A protein surface that mixes oily and charged side chains poses two problems at once. A binder has to shield the hydrophobic groups from water, yet each charge it covers along the way needs a partner to replace the water it loses. Such a surface lies on the helical face of our target, an acylphosphatase from Eubacterium, and the binder is a nanobody of 116 residues.

Target sequence: MKLVRKHIIFKGRVQGVGFRYFCYTEANKMNLTGYVRNLYDGNVEMEVQGDYRDVEMYIFRIKQGDYFIRVDEAEVTDMKVKEESCFQIK

Starting nanobody: QLQLVESGGGLVQAGGSMRLSCAASGSIRDMIMGWHRQAPGKQRELVAAISDRYTGIDDSVKGRFTISRDNTKNTVYLQMNSLKVEDTAVYYCARHNEFFHSWAYWGQGTQVTVSS

Here is the predicted structure of the unmutated complex.
Amino acid sequence: MKLVRKHIIFKGRVQGVGFRYFCYTEANKMNLTGYVRNLYDGNVEMEVQGDYRDVEMYIFRIKQGDYFIRVDEAEVTDMKVKEESCFQIK
Amino acid sequence: QLQLVESGGGLVQAGGSMRLSCAASGSIRDMIMGWHRQAPGKQRELVAAISDRYTGIDDSVKGRFTISRDNTKNTVYLQMNSLKVEDTAVYYCARHNEFFHSWAYWGQGTQVTVSS
């Protein structure tokens, strides 16, 4: 098991469409930690942490979106892991 | 080098079922494997992905397609039910490289043709 932490900027129809709650519920299903928040520019910022394969599967799920959510781009960068026990909507 | 060979494609009537197999030349443990498809004139798209713990299915085929694997046979499967003409494509198997965020080791593909 290898823990990773990713910083992600999501672009697309990602604000005002339930996206942060979607990210939160999917993260909890996969036992991931981190946070998600809206940015002033219409994008969404996330940090997500967990097993490196689970994080990649999570990103695949989030990028698929749903009827109201359209993820056009996800800019992913690696960062240092943190001691963390939950996934938060900020 | 990991080699992937797809099989099981062919002609099928709409509403029918088909199972694709992706045989790997080595262990698929600890890997993310994926089925992709490319319809005529379209870009290749991810249809389903599988890790040791989770599966992911594209919404356009959710409820109709199931991805699974057998680690002892180093094989990934795509079960396709309730097939539609729009499912017609070449289906490719690939391994995800999590460090480069890219798909690699593409098989040669297997043609699936759904007739009305």

All structures and binding outcomes here come from computation, and none has been measured. Numbering runs sequentially along each chain, with no antibody scheme. Residues belong to the nanobody unless marked as the target's, and CDR1 to CDR3 are its binding loops. Each mutant is made from, and compared with, the best design so far, called the incumbent.

## Mutant 1: Arg53His

Arg53 in CDR2 forms salt bridges with target Asp51 and Asp54. With Arg53His, the nanobody is expected to be a weaker binder. No reliable pose emerges, but histidine, shorter and mostly neutral, is probably a poorer partner for these carboxylates.

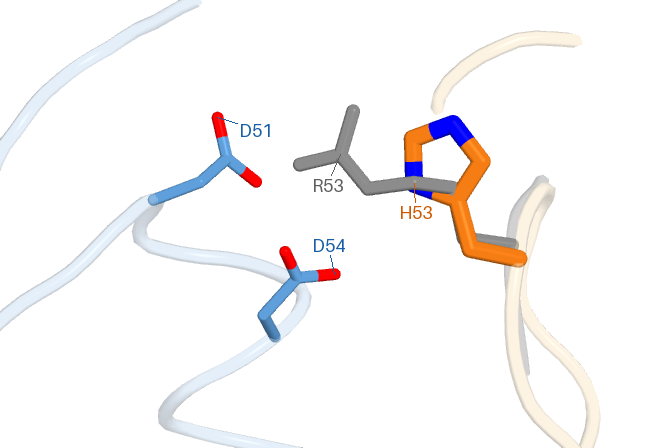
Arg53His beside target Asp51 and Asp54, with the old side chain in gray, the new one in orange and target residues in blue. These views use one predicted model apiece and draw its polar contacts as dashes; the discussion ignores those that don't recur across predictions.

## Mutant 2: Asp30Leu, Thr55Tyr, Ile57Tyr

Asp30 in CDR1 lies against target Arg53 in a salt bridge, while Thr55 and Ile57 in CDR2 graze target Met57 and Gln64, respectively. The prediction is a weaker binder. Its placement is uncertain; losing the ion pair may matter, but so may the added bulk.

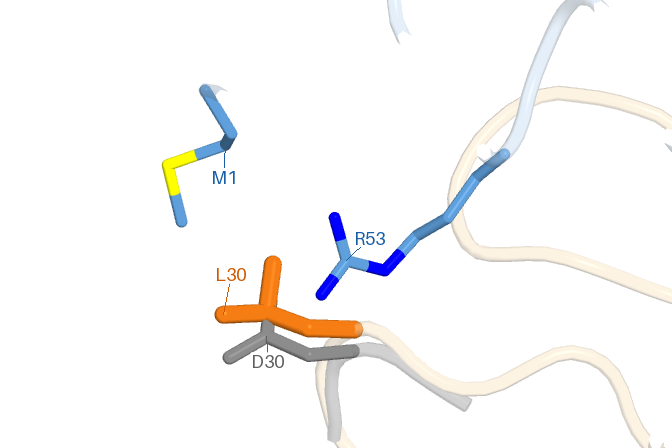
Asp30Leu near target Met1 and Arg53.

## Mutant 3: Ile32Met, Ser51Lys, Tyr54Leu

Ile32 in CDR1 rests on target Arg53, Glu56 and Met57. In CDR2, Ser51 and Tyr54 meet the same methionine, and Tyr54 also touches target Asp54 and Met30, hydrogen-bonding to the latter's backbone. This mutant is expected to bind more weakly. It has no dependable pose, though crowding around the methionine is a plausible cause.

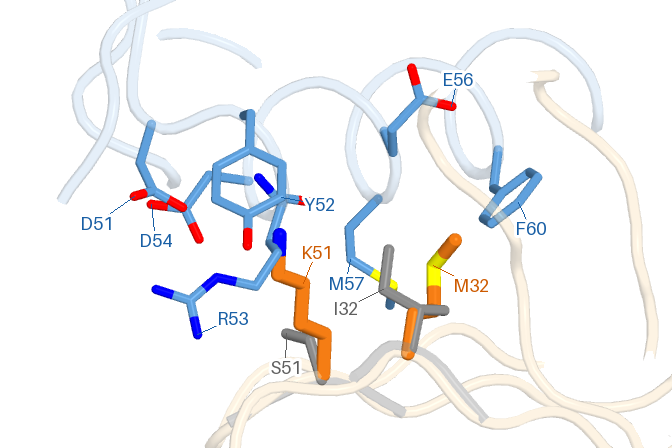
Ile32Met and Ser51Lys laid onto the earlier pose, near target Arg53, Glu56, Met57 and Phe60.

## Mutant 4: Ile32Asn, Thr55Leu, Glu98Tyr

Ile32 packs against the target helix, Thr55 skims target Met57, and Glu98 in CDR3 contacts target Tyr52 and Glu56. A weaker binder is expected. The new contacts cannot be assigned, but polar asparagine may be ill suited to isoleucine's packing role.

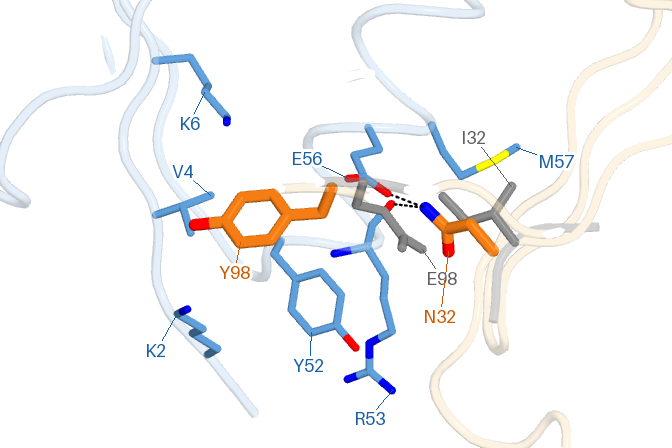
Glu98Tyr and Ile32Asn near target Tyr52, Arg53, Glu56 and Met57.

## Mutant 5: Met31Tyr, Phe99Ser, Phe100Ser

Met31 in CDR1 and Phe100 in CDR3 make no lasting contact, and Phe99 only brushes target Lys2. The mutant is expected to be a much stronger binder and becomes the incumbent.

Contacts do not explain this: none of the new residues steadily touches the target, and Asp52 now sits near the like charge of target Asp54. Shedding the phenylalanines might help CDR3 settle, but the mutations' effects cannot be separated.

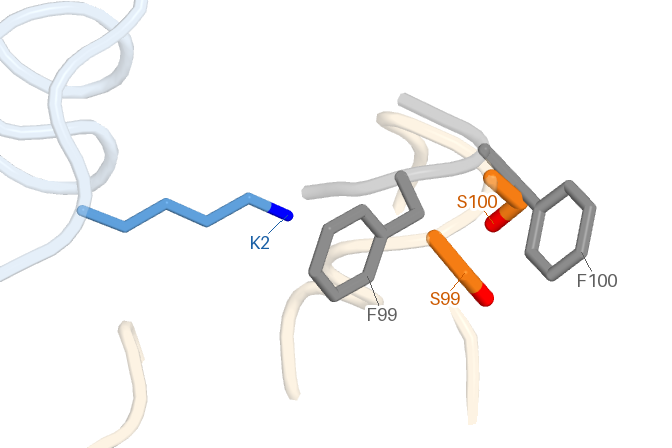
Phe99Ser and Phe100Ser with target Lys2.

## Mutant 6: Ile32Leu, Tyr54Pro, Gly56Asp

Ile32 now reaches target Phe60 as well. Tyr54 covers target Met30, Asp54 and Met57, and Gly56 in CDR2 just meets that methionine. Predicted binding is much weaker, with no trustworthy pose. Proline could distort CDR2, and aspartate would bring charge beside a hydrophobic patch.

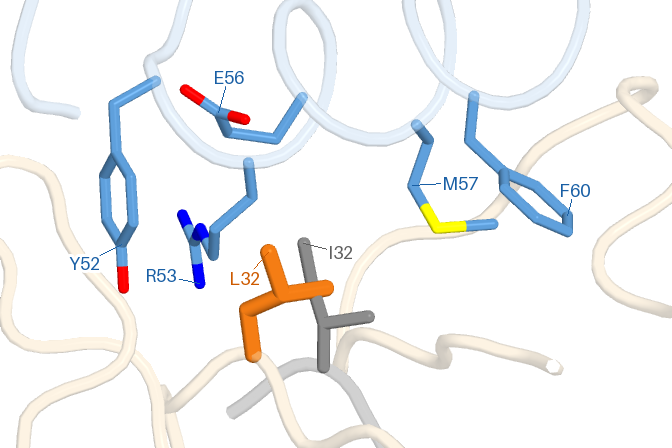
Ile32Leu among target Arg53, Glu56, Met57 and Phe60.

## Mutant 7: Ile57Tyr

Ile57, which lightly touches target Gln64, is now mutated alone. The mutant is expected to bind about equally well, so the incumbent stays. Ala49 gains contact with target Phe60, but the tyrosine finds no steady partner, suggesting a peripheral position.

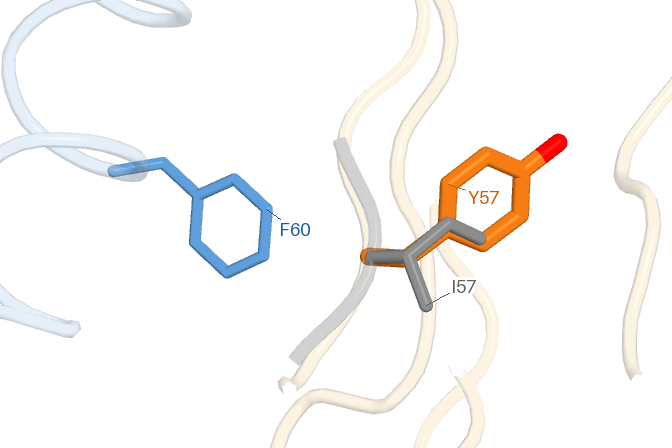
Ile57Tyr with target Phe60.

## Mutant 8: Ile32Ala, His96Tyr, His101Phe

Ile32 and the CDR3 residue His96 share target Glu56 and Phe60 as packing partners. His96 also hydrogen-bonds to target Tyr52, and His101 to target Lys6 and Asp78. This combination is expected to be a far weaker binder. Its pose is unresolved, but alanine may leave a cavity, and phenylalanine cannot keep histidine's hydrogen bonds.

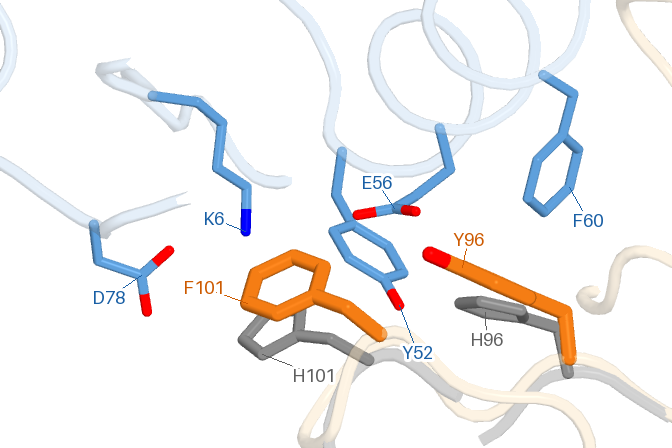
His101Phe and His96Tyr laid onto the earlier pose, near target Lys6, Tyr52, Glu56, Phe60 and Asp78.

## Mutant 9: Ser51Leu

Ser51 sits against target Met57. Ser51Leu alone gives what is expected to be a much weaker binder, with no reliable placement. Although leucine suits methionine chemically, there is probably room here only for a small side chain, which would also fit the earlier mutant containing Ser51Lys.

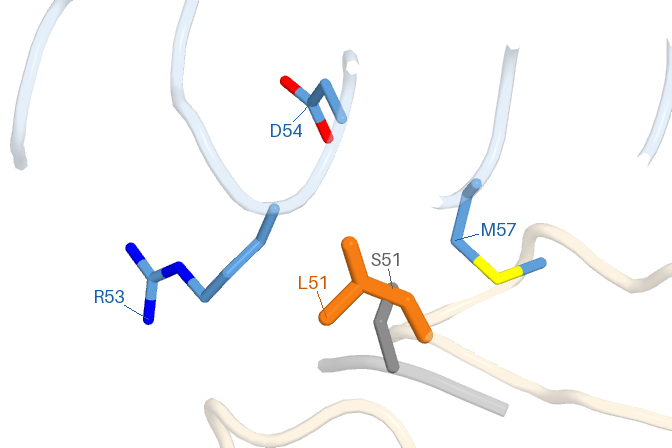
Ser51Leu beside target Arg53, Asp54 and Met57.

## Mutant 10: Asp52Ser, Thr55Ala, His101Phe

Asp52 in CDR2 pairs with target Arg53 while lying near target Asp54. Thr55 grazes target Met57, and His101 bonds to target Lys6 and Asp78. Far weaker binding is predicted.

The replacements make only glancing contacts. Ala49 reaches target Phe60, but binder Arg53 loses its bridge to target Asp51. The lost polar pairings likely outweigh any relief of repulsion.

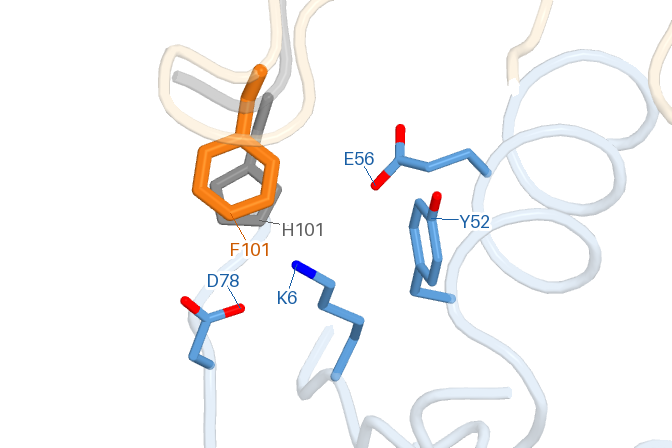
His101Phe near target Lys6, Tyr52, Glu56 and Asp78.

## Mutant 11: Gly56Leu

Gly56, lacking a side chain, scarcely reaches target Met57. Gly56Leu is expected to be a stronger binder and takes over as incumbent. The leucine lies against target Phe60, Arg61 and Gln64, and Asp30 gains a backbone hydrogen bond with target Arg53. Leucine probably fills vacant space, covering the aromatic ring and the carbon stems of its polar neighbors.

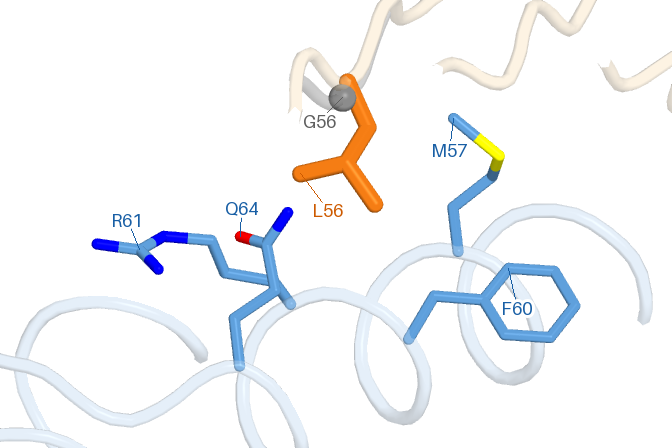
Gly56Leu with target Met57, Phe60, Arg61 and Gln64.

## Mutant 12: Arg29Ser, His96Gly, Glu98Gly

Arg29 in CDR1 brushes target Arg53, and His96 rests on target Glu56 and Phe60. Glu98 forms a salt bridge with target Lys2 and meets target Tyr52 through packing and a backbone hydrogen bond. Expected binding is about unchanged, and the mutations are not kept.

The new residues hardly touch the target, but Ser99 gains a backbone hydrogen bond with target Lys6 and His101 meets target Ile59. CDR3 may compensate by rearranging.

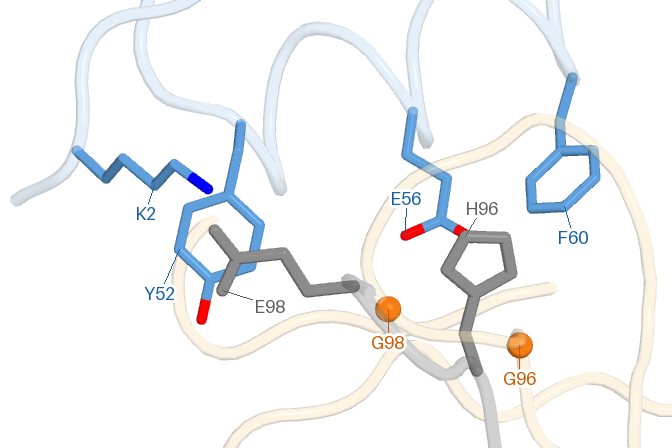
Glu98Gly and His96Gly near target Lys2, Tyr52, Glu56 and Phe60.

## Mutant 13: Ile57Tyr beside Leu56

Ile57 still skims target Gln64 in this background. Ile57Tyr is expected to be a comparable binder and is set aside. Tyr57 makes a backbone hydrogen bond with that glutamine, and Asp30's backbone bond shifts from target Arg53 to target Tyr52. Once more, the side chain at position 57 seems to matter little.

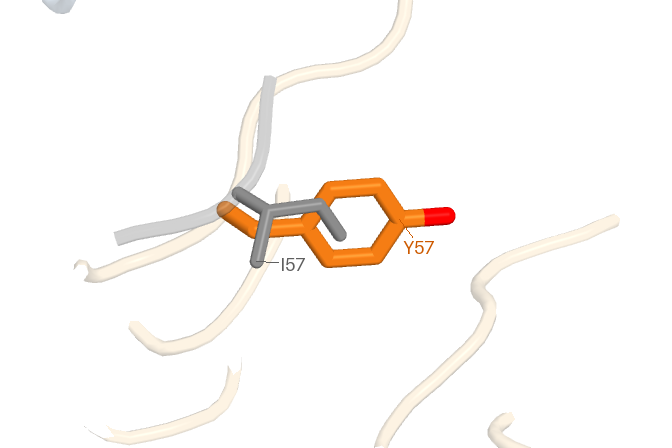
Ile57Tyr, with no target residue close enough to draw.

## Mutant 14: Arg53Pro, Tyr54Phe, Asp58Asn

In CDR2, Arg53 bridges target Asp51 and Asp54, Tyr54 contacts target Met30 and Asp54, and Asp58 grazes target Gln64. A much weaker binder is expected.

Phe54 and Asn58 preserve their predecessors' contacts, whereas Pro53 has no steady partner. The bridges from Asp52 to target Arg53 and from Glu98 to target Lys2 also vanish. Disrupted charge pairing is the likely cause, though proline is not tested alone.

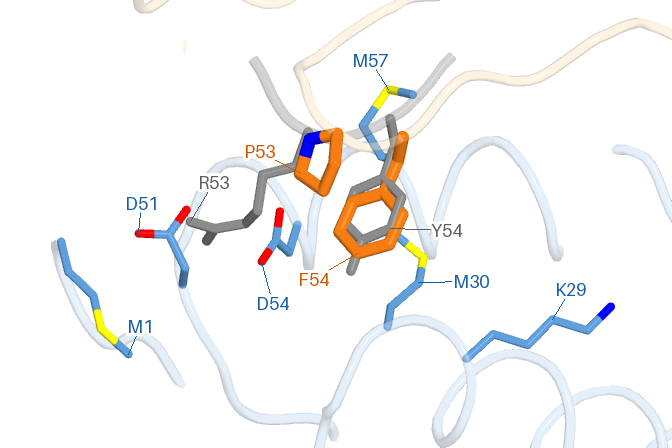
Tyr54Phe and Arg53Pro near target Met30, Asp51, Asp54 and Met57.

## Mutant 15: Asp30Lys, Tyr31Ala, Arg53His

Asp30 has a backbone hydrogen bond with target Arg53, which Tyr31 lightly touches, and binder Arg53 pairs with the target's aspartates. The mutant is expected to be a weaker binder.

His53 packs and hydrogen-bonds with target Asp54 but forms no salt bridge, while Lys30 lies against the positive target Arg53. Both changes plausibly worsen the match of charges.

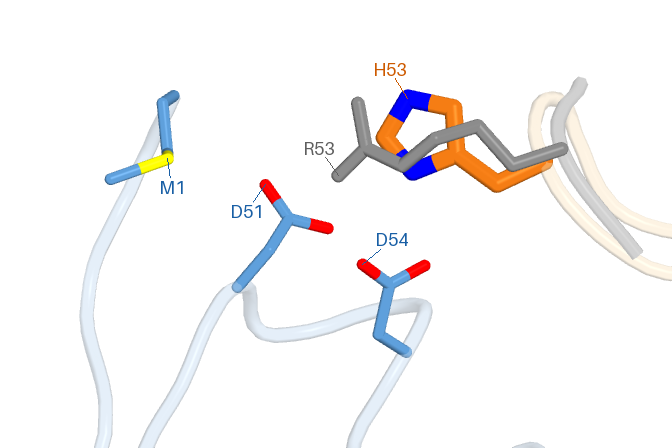
Arg53His with target Met1, Asp51 and Asp54.

## Mutant 16: Tyr31Leu, Glu98Asp, Trp103Glu

Tyr31 brushes target Arg53, Glu98 engages target Lys2 and Tyr52, and Trp103 in CDR3 rests on target Phe60. Together the mutations are expected to make a stronger binder, and all are carried forward.

Asp98 now contacts target Glu56, while Leu31 and Glu103 have no steady partners. Asp30 hydrogen-bonds to target Tyr52 and packs against target Arg53, and framework Leu46 reaches target Gln64. Ile32 leaves target Arg53, and Ala49 leaves target Met57. These scattered changes suggest that the nanobody sits differently, without identifying a single cause.

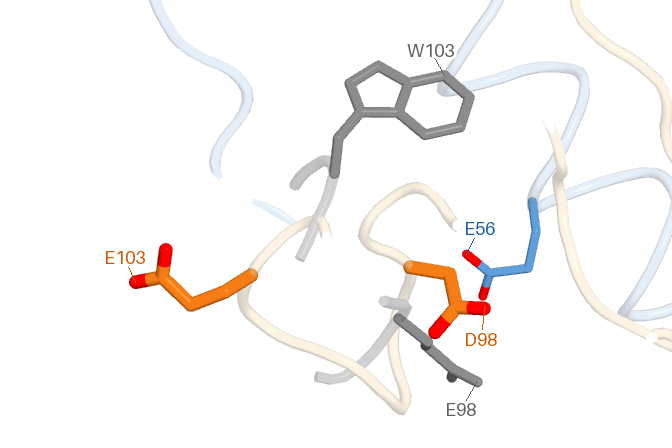
Glu98Asp and Trp103Glu near target Glu56, with the old binder laid onto the new pose.

## Mutant 17: His96Met, Asp98Lys, Ser99Tyr

His96 contacts target Phe60, Asp98 touches target Glu56, and Ser99 holds that glutamate through backbone and side-chain hydrogen bonds. The prediction is a far weaker binder.

Met96 and Lys98 keep the same partners. Tyr99 packs against target Glu56 and Ile59 and makes a backbone hydrogen bond with target Lys63. That may be poor compensation for losing serine's bonds, Asp30's bond to target Tyr52 and Ala49's contact with target Phe60.

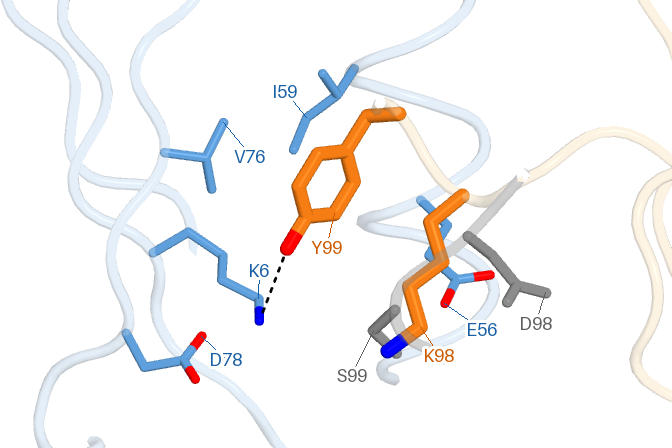
Ser99Tyr and Asp98Lys near target Lys6, Glu56 and Ile59, with the old binder laid onto the new pose.

## Mutant 18: Leu56Gly

Leu56 covers target Phe60 and Arg61. Restoring glycine is expected to give a much weaker binder, so the incumbent stands. No dependable pose remains, although earlier designs had one with glycine here. Leucine's packing may matter more now that Trp103 no longer covers target Phe60.

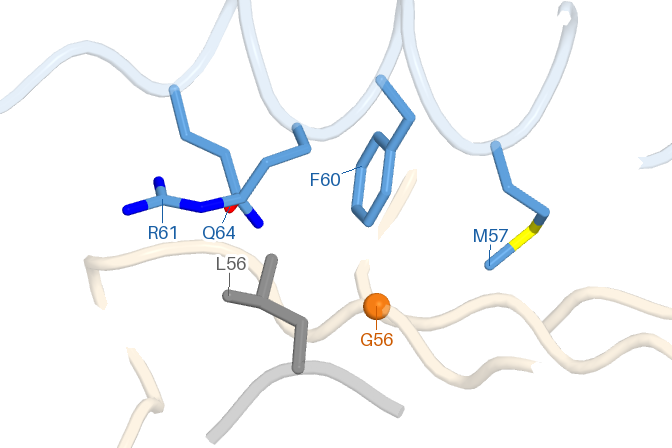
Leu56Gly with target Met57, Phe60, Arg61 and Gln64.

## What the target asks of a binder

Mutant 16 is the best of the series and is expected to be a much stronger binder than the start. It carries Met31Leu, Gly56Leu, Glu98Asp, Phe99Ser, Phe100Ser and Trp103Glu.

Final nanobody: QLQLVESGGGLVQAGGSMRLSCAASGSIRDLIMGWHRQAPGKQRELVAAISDRYTLIDDSVKGRFTISRDNTKNTVYLQMNSLKVEDTAVYYCARHNDSSHSEAYWGQGTQVTVSS

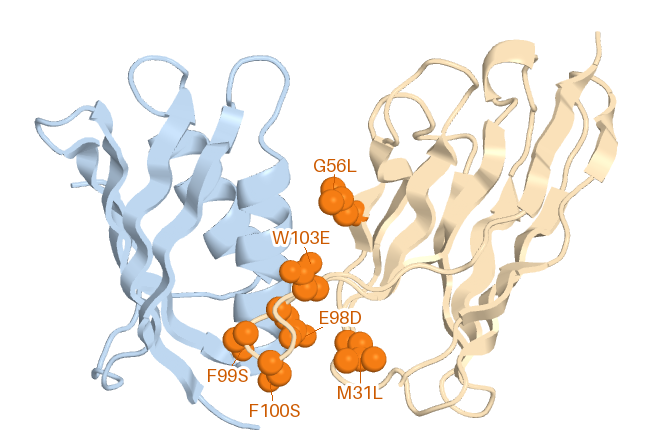
The final complex, with the target in pale blue, the binder in pale orange and side chains that differ from the start as orange spheres.

The predictions favor a close-fitting cover over target Met57 and Phe60. The clearest evidence, from single mutations, supports hydrophobic leucine at position 56 and small serine at 51. Ile32, Leu46, Ala49 and His96 complete the cover, and an aromatic ring at 54 lies on target Met30.

Around this patch, they favor matched polar partners: binder Arg53 for target Asp51 and Asp54, Asp52 for target Arg53, Asp30 for target Tyr52 and Ser99 for target Glu56. Of these, only binder Arg53 is tested alone. Position 57 accepts isoleucine or tyrosine, and 96 and 98 tolerate glycine in one combination.

The predictions argue against bulk at 51, glycine at 56 and loss of the positive charge at 53. With less certainty, because other mutations accompany them, they also discourage replacing Ile32, removing the acids at 30 and 52, or placing a large aromatic side chain at 99.